# Designing a minibinder against a PPOX class enzyme

The target was a PPOX class probable F420-dependent enzyme from Actinomycetes.

Target sequence: MSKPDIPSEVVELLKKPNPAVMATVRPDGAPVSVATWYLWDDGRILLNLDAGRKRLEHLRADPRVSLTVLDSDSWYRHVSLQGTVTIEPDPDLSGIDRLSRHYTDKPYPDRDRPRVNAWLDIDTYHTWG

Starting binder sequence: NSGNVTEEQLERVRRILEMFGFDATFEEILFIAEELRDELDNPDVDRDSLEFVTYMQMKKLRQ

In silico complex, binder last:
Amino acid sequence: MSKPDIPSEVVELLKKPNPAVMATVRPDGAPVSVATWYLWDDGRILLNLDAGRKRLEHLRADPRVSLTVLDSDSWYRHVSLQGTVTIEPDPDLSGIDRLSRHYTDKPYPDRDRPRVNAWLDIDTYHTWG
Amino acid sequence: NSGNVTEEQLERVRRILEMFGFDATFEEILFIAEELRDELDNPDVDRDSLEFVTYMQMKKLRQ
């Protein structure tokens, strides 16, 4: 029920545009992990997906996500976040633009493809390093 | 020979890097396309993941 207290040093790691891997579960139960960008937002993680249906179908069927973030400056330092996502449309592309600006300092250039936000509510975390 | 990477794969990497604001050299594009060859042709690889990994590879290469 209570959200975990995430230490400030872990939050500082999460605030950087680090490499991350998101794990999801397919309808047949098989795990899938993909590299992804993310954004720390005041206790939650913003993720954003092309609405290319297959991945969205997986998350609608099973919203459990594990996100592993590696410190690009010291890879032995990582944090693993576990929780569930809530899906919402991103019709004005403001969600993907926040991610794009965080990593690249520019808005996301593809304005024509539909996107969705996936908000990760963190249930547990584990750190290394 | 460079027959391991198709012109279509090279162009896809070039467009991704251009999208992120890189003016990449052919050598950089070729290196990344070779590293990601199996991912570039894989229909199960998420498009967002391919874009992200391409971006991160370029950042690493430019360090």

None of these binders was made or assayed, so every structure and every effect on binding is a prediction.

## The binder's loop and third helix

The first variant, D46E, was expected to enhance affinity. The starting binder could not be placed reliably on the target, whereas the variant docked with its loop residue Glu46 against the target's Arg53 and Arg55, forming a salt bridge to the latter. Glutamate reaches one methylene farther than aspartate, which may have helped, although there was no earlier pose for comparison. This variant became the parent sequence.

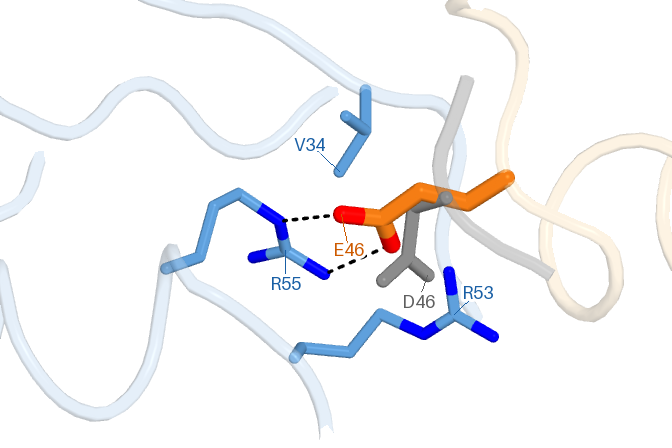
D46E beside target Val34, Arg53 and Arg55, with the old side chain in gray, the new one in orange and the target's residues in blue. Each close-up shows one of several predicted models, with close polar atoms joined by dashes; only those that persist from model to model count as bonds in the text.

Together, I32V and F52Q were expected to enhance affinity greatly. Binder position 32, in the second helix, made no lasting contact with either side chain. In the third helix, Phe52 had rested on target Pro19, Ala35, Thr36, Trp37 and Tyr103. Gln52 instead lay against Trp37 and Tyr108 and hydrogen-bonded to the Trp37 backbone, which a phenyl ring cannot do. The binder's Phe20 also gained contact with target Tyr108, and its Met56 with target Pro19. Gln52 was the likelier contributor, though it was not tried alone. Both mutations were carried forward.

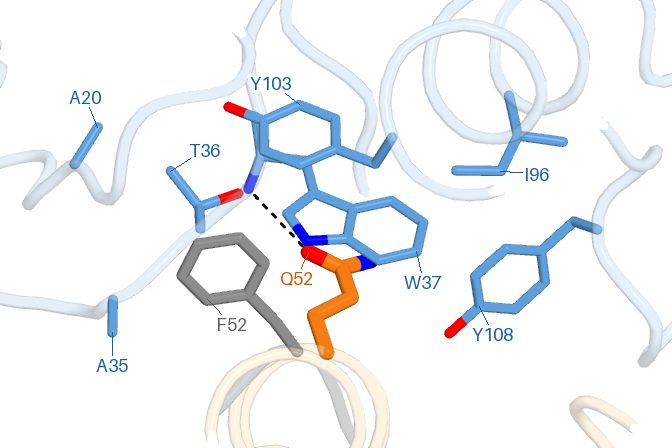
F52Q with target Ala35, Thr36, Trp37, Tyr103 and Tyr108.

V53F was expected to leave affinity essentially unchanged. The binder's Val53 had only grazed target Ala35, while the larger Phe53 covered Pro19, Ala35 and Thr36. More contact thus brought no evident benefit, and the parent sequence kept its valine.

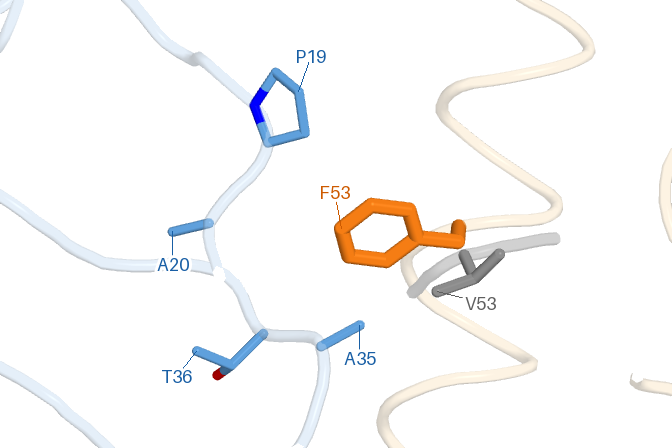
V53F with target Pro19, Ala20, Ala35 and Thr36.

## Binder positions 47 and 52

Combining R47E with Q52F was expected to reduce affinity sharply. Arg47, in the binder's third helix, had formed a salt bridge with target Asp110 and leaned on Arg113 despite their shared charge. Glu47 did neither and merely brushed target Arg53. Phe52 touched target Thr36 and Trp37 but lacked the backbone hydrogen bond. Two polar links were lost at once, and either could have mattered.

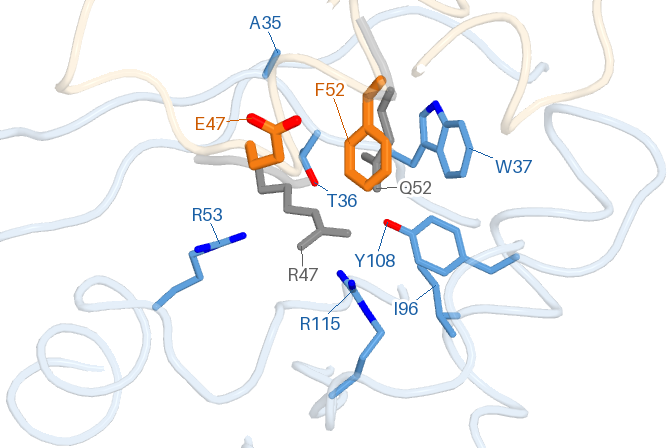
Q52F and R47E with target Thr36, Trp37, Arg53 and Tyr108.

R47F alone was also expected to reduce affinity sharply. Phe47 still lay against target Arg113 but could not pair with Asp110. The binder's Phe20 and Tyr55 also lost their packing against target Thr104 and Tyr103, respectively. This single mutation suggested that Arg47 mattered for its charge, and perhaps helped seat the rest of the binder.

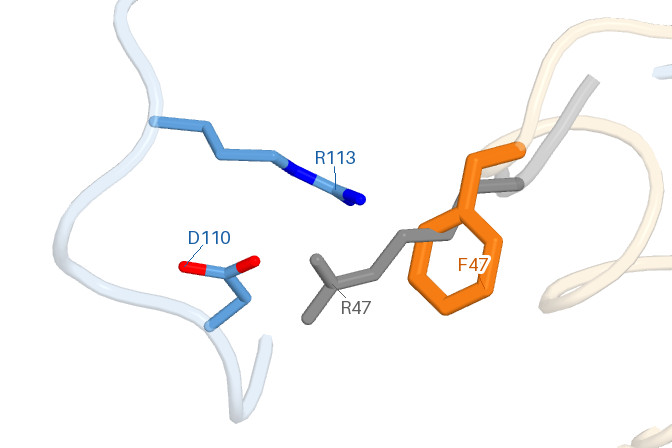
R47F with target Asp110 and Arg113.

For R47E with Q52M, the expected result was reduced affinity. The binder's Glu47 again lacked the bridge to target Asp110, and Met52 met target Thr36 and Trp37 without hydrogen bonding. The penalty was smaller than for R47E with Q52F, so flexible methionine seemed better tolerated than phenylalanine in this background. The parent sequence retained Arg47 and Gln52.

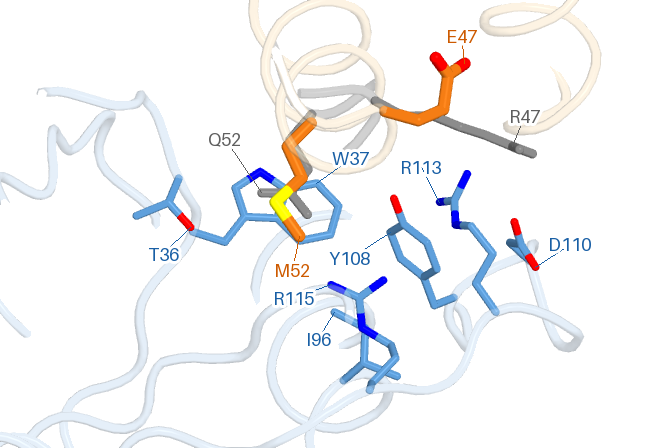
Q52M and R47E with target Thr36, Trp37, Tyr108, Asp110 and Arg113.

## Around the target's Arg55, Tyr108 and Asp110

The variant carrying E46D and E51K was expected to reduce affinity substantially. The binder's Asp46 lost the bridge to target Arg55. In the third helix, Glu51 had hydrogen-bonded to target Tyr108 and paired with Arg113, while sitting near the like-charged Asp110. Lys51 paired with Asp110 instead, but the binder's Arg47 lost its own bridge to that residue. The two cations may have competed for one partner.

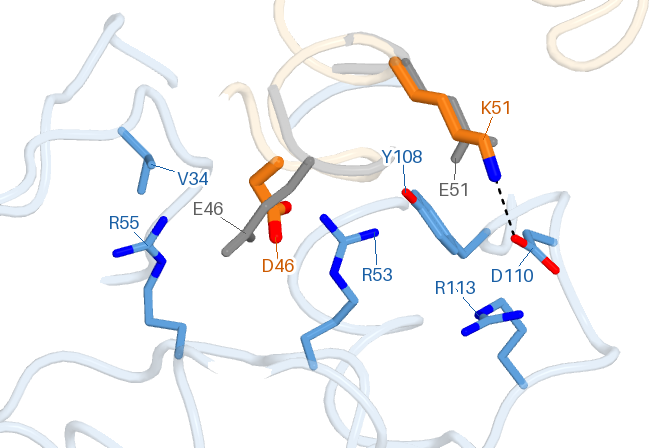
E46D and E51K with target Arg53, Arg55, Tyr108, Asp110 and Arg113.

No appreciable change in affinity was expected from E46D with Q57E. The binder's Asp46 gave up the packing of Glu46 against target Val34, Arg53 and Arg55, but here kept the Arg55 salt bridge. Binder position 57 had no persistent contact before or after. The shorter acid could apparently serve in this setting, but the variant was not adopted.

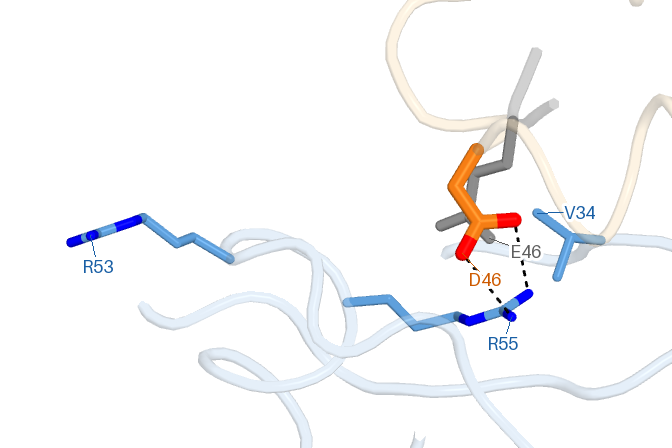
E46D with target Val34, Arg53 and Arg55.

Pairing E46D with E51I was expected to reduce affinity markedly. The binder's Asp46 again bridged to target Arg55, while Ile51 traded the polar contacts of glutamate for packing on target Tyr108. The binder's Asp48 gained a hydrogen bond to Tyr108 but came near the like-charged Asp110. Since E46D had been tolerated alongside Q57E, suspicion fell on the isoleucine, whose β-branched shape is less suited to a helix.

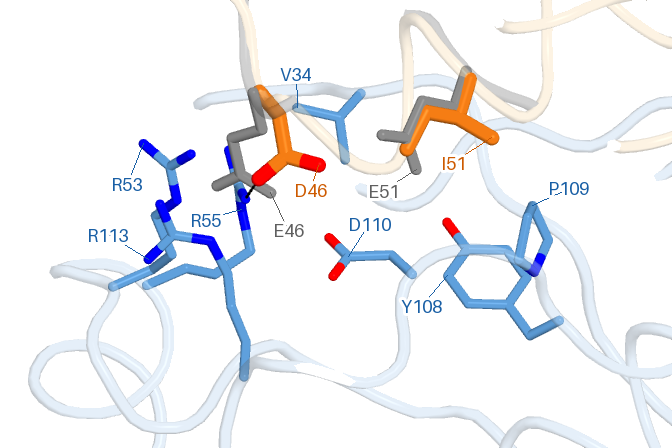
E46D and E51I with target Arg55, Tyr108, Asp110 and Arg113.

R47Q and D48A together were expected to reduce affinity steeply. The binder's Gln47 could not maintain the salt bridge to target Asp110. Its neighbor Asp48 had paired with target Arg113 and Arg115, whereas Ala48 offered only a backbone hydrogen bond to target Asp50. Neutral side chains probably could not satisfy this patch of mixed charges.

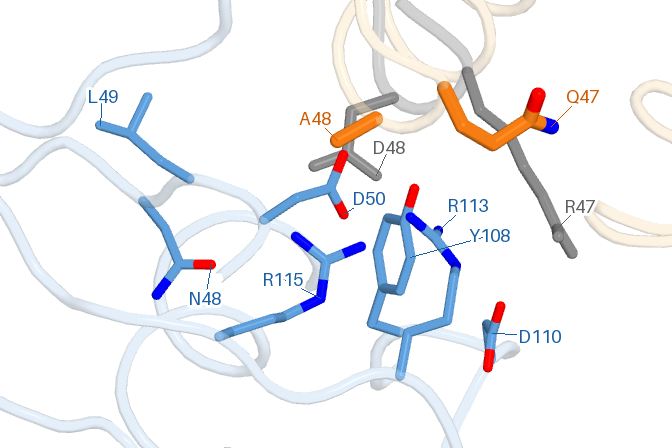
D48A and R47Q with target Asp50, Asp110, Arg113 and Arg115.

The combination of Q9N and E51M was expected to enhance affinity. Position 9, in the binder's first helix, had no stable contact in either form. Met51 packed on target Tyr108, giving up the hydrogen bond and salt bridge of Glu51 along with its repulsion from Asp110. The binder's Asp48 now hydrogen-bonded to Tyr108, though it lost target Arg113 and sat near Asp50 and Asp110.

Ile51 had made similar contacts, so these did not explain the difference. Methionine's unbranched, helix-friendly chain may have fitted better, but the accompanying mutations also differed. Both Q9N and E51M entered the parent sequence.

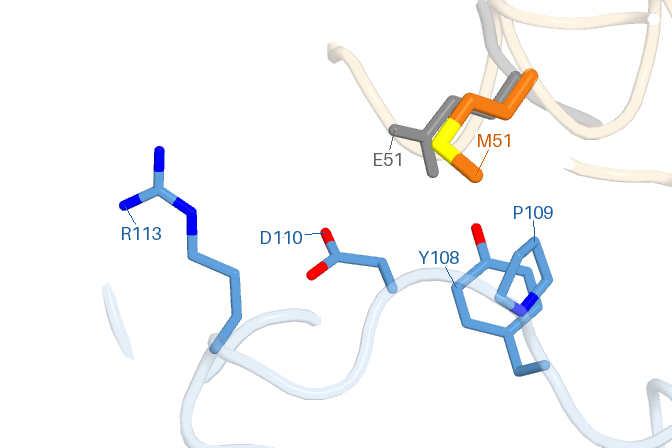
E51M with target Tyr108, Pro109, Asp110 and Arg113.

## Around the target's Trp37 and Arg115

Y55M with M56H was expected to reduce affinity severely. In the binder's third helix, Tyr55 had packed against target Trp37, Tyr103 and Thr104 and hydrogen-bonded to the Tyr103 backbone, while Met56 covered Pro19 and Tyr103. The variant had no reliable docking position. Removing an aromatic ring and adding a more polar neighbor plausibly disrupted this largely hydrophobic patch, although the two effects could not be separated.

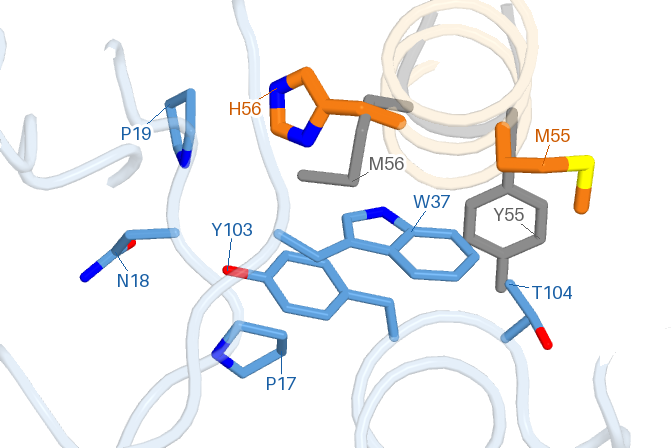
M56H and Y55M with target Pro19, Trp37, Tyr103 and Thr104.

A large reduction in affinity was expected from E46T with D48F. The mutations removed the binder acids that had paired with target Arg55 and Arg115, and no dependable model of the complex emerged. Neither threonine nor phenylalanine can form a salt bridge, a likely reason for the loss.

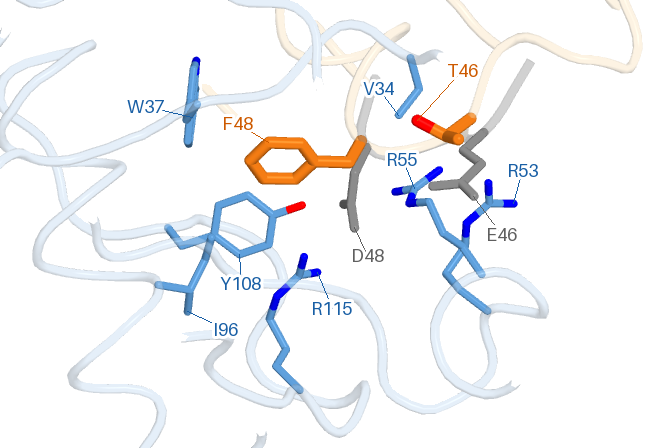
D48F and E46T with target Arg53, Arg55, Tyr108 and Arg115.

By itself, F20I was expected to reduce affinity drastically. Phe20, in the binder's first helix, had nestled against target Trp37, Thr104 and Pro109. With isoleucine, the binding mode became uncertain. Hydrophobicity alone seemed insufficient, and the site probably needed the reach and flat face of a ring.

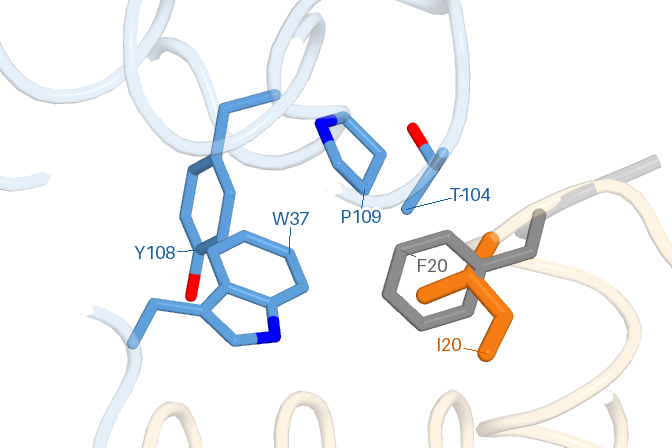
F20I with target Trp37, Thr104, Tyr108 and Pro109.

The single mutation D48Y was expected to reduce affinity heavily. The binder's Asp48 had linked target Arg115 and Tyr108, and the tyrosine variant could not be docked with confidence. As with alanine and phenylalanine here, the charge was gone, and the ring may also have crowded the site. The acid appeared valuable despite the target's nearby aspartates.

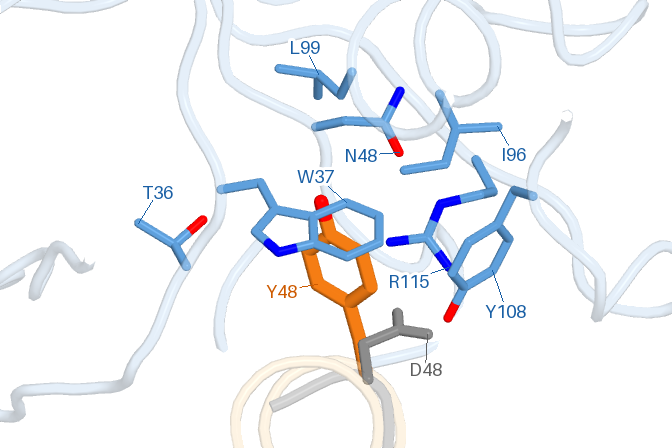
D48Y with target Trp37, Tyr108 and Arg115.

F20W combined with E46M was expected to reduce affinity considerably. The binder's Trp20 kept the contacts of Phe20, reached target Tyr108 and made a backbone hydrogen bond with Lys106. Met46 packed on target Val34 and Arg53 but could not bridge to Arg55, and the binder's Ser49 lost its hydrogen bond to the target's Ala35 backbone. The lost polar links may have outweighed the added packing, though tryptophan was never assessed alone.

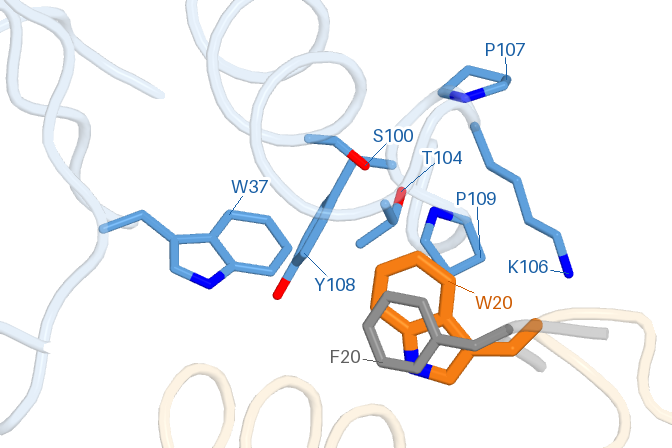
F20W with target Trp37, Thr104, Lys106, Tyr108 and Pro109.

## What the target favors

The best design carried Q9N, I32V, D46E, E51M and F52Q. It had a confidently modelled interface and was expected to bind far more tightly than the starting binder.

Final binder sequence: NSGNVTEENLERVRRILEMFGFDATFEEILFVAEELRDELDNPDVERDSLMQVTYMQMKKLRQ

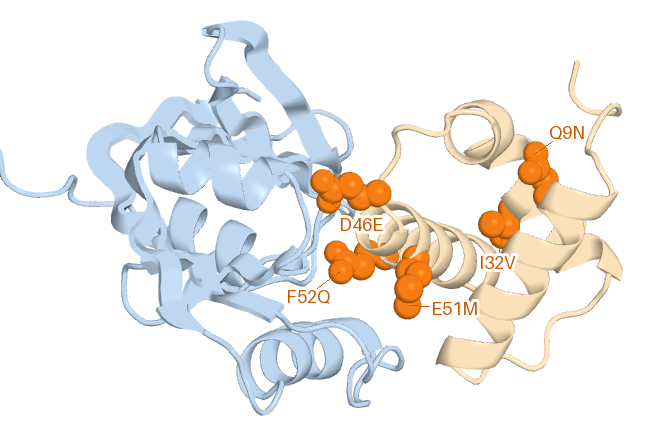
The whole final complex, with the target in pale blue, the binder in pale orange and side chains that differ from the start as orange spheres.

The predictions favored three adjacent charges on the binder: an acid at 46, preferably glutamate, for target Arg55; Arg47 for target Asp110; and Asp48 for target Arg115 and Tyr108. Next to these, the binder's Ser49 and Gln52 hydrogen-bonded to the target backbone at Ala35 and Trp37. Nonpolar contact came from the binder's Phe20 and Tyr55 around target Trp37 and Thr104, with methionines at 19, 51 and 56 covering target Pro109, Tyr108 and the Pro19–Tyr103 pair, respectively.

The predictions argued against neutralizing or reversing the three charges, or replacing the rings at binder positions 20 and 55 with aliphatic chains. Variants with lysine or isoleucine at 51, or a nonpolar residue at 52, were also disfavored, though those changes were only seen in combinations. Extra bulk at binder position 53 offered no predicted gain.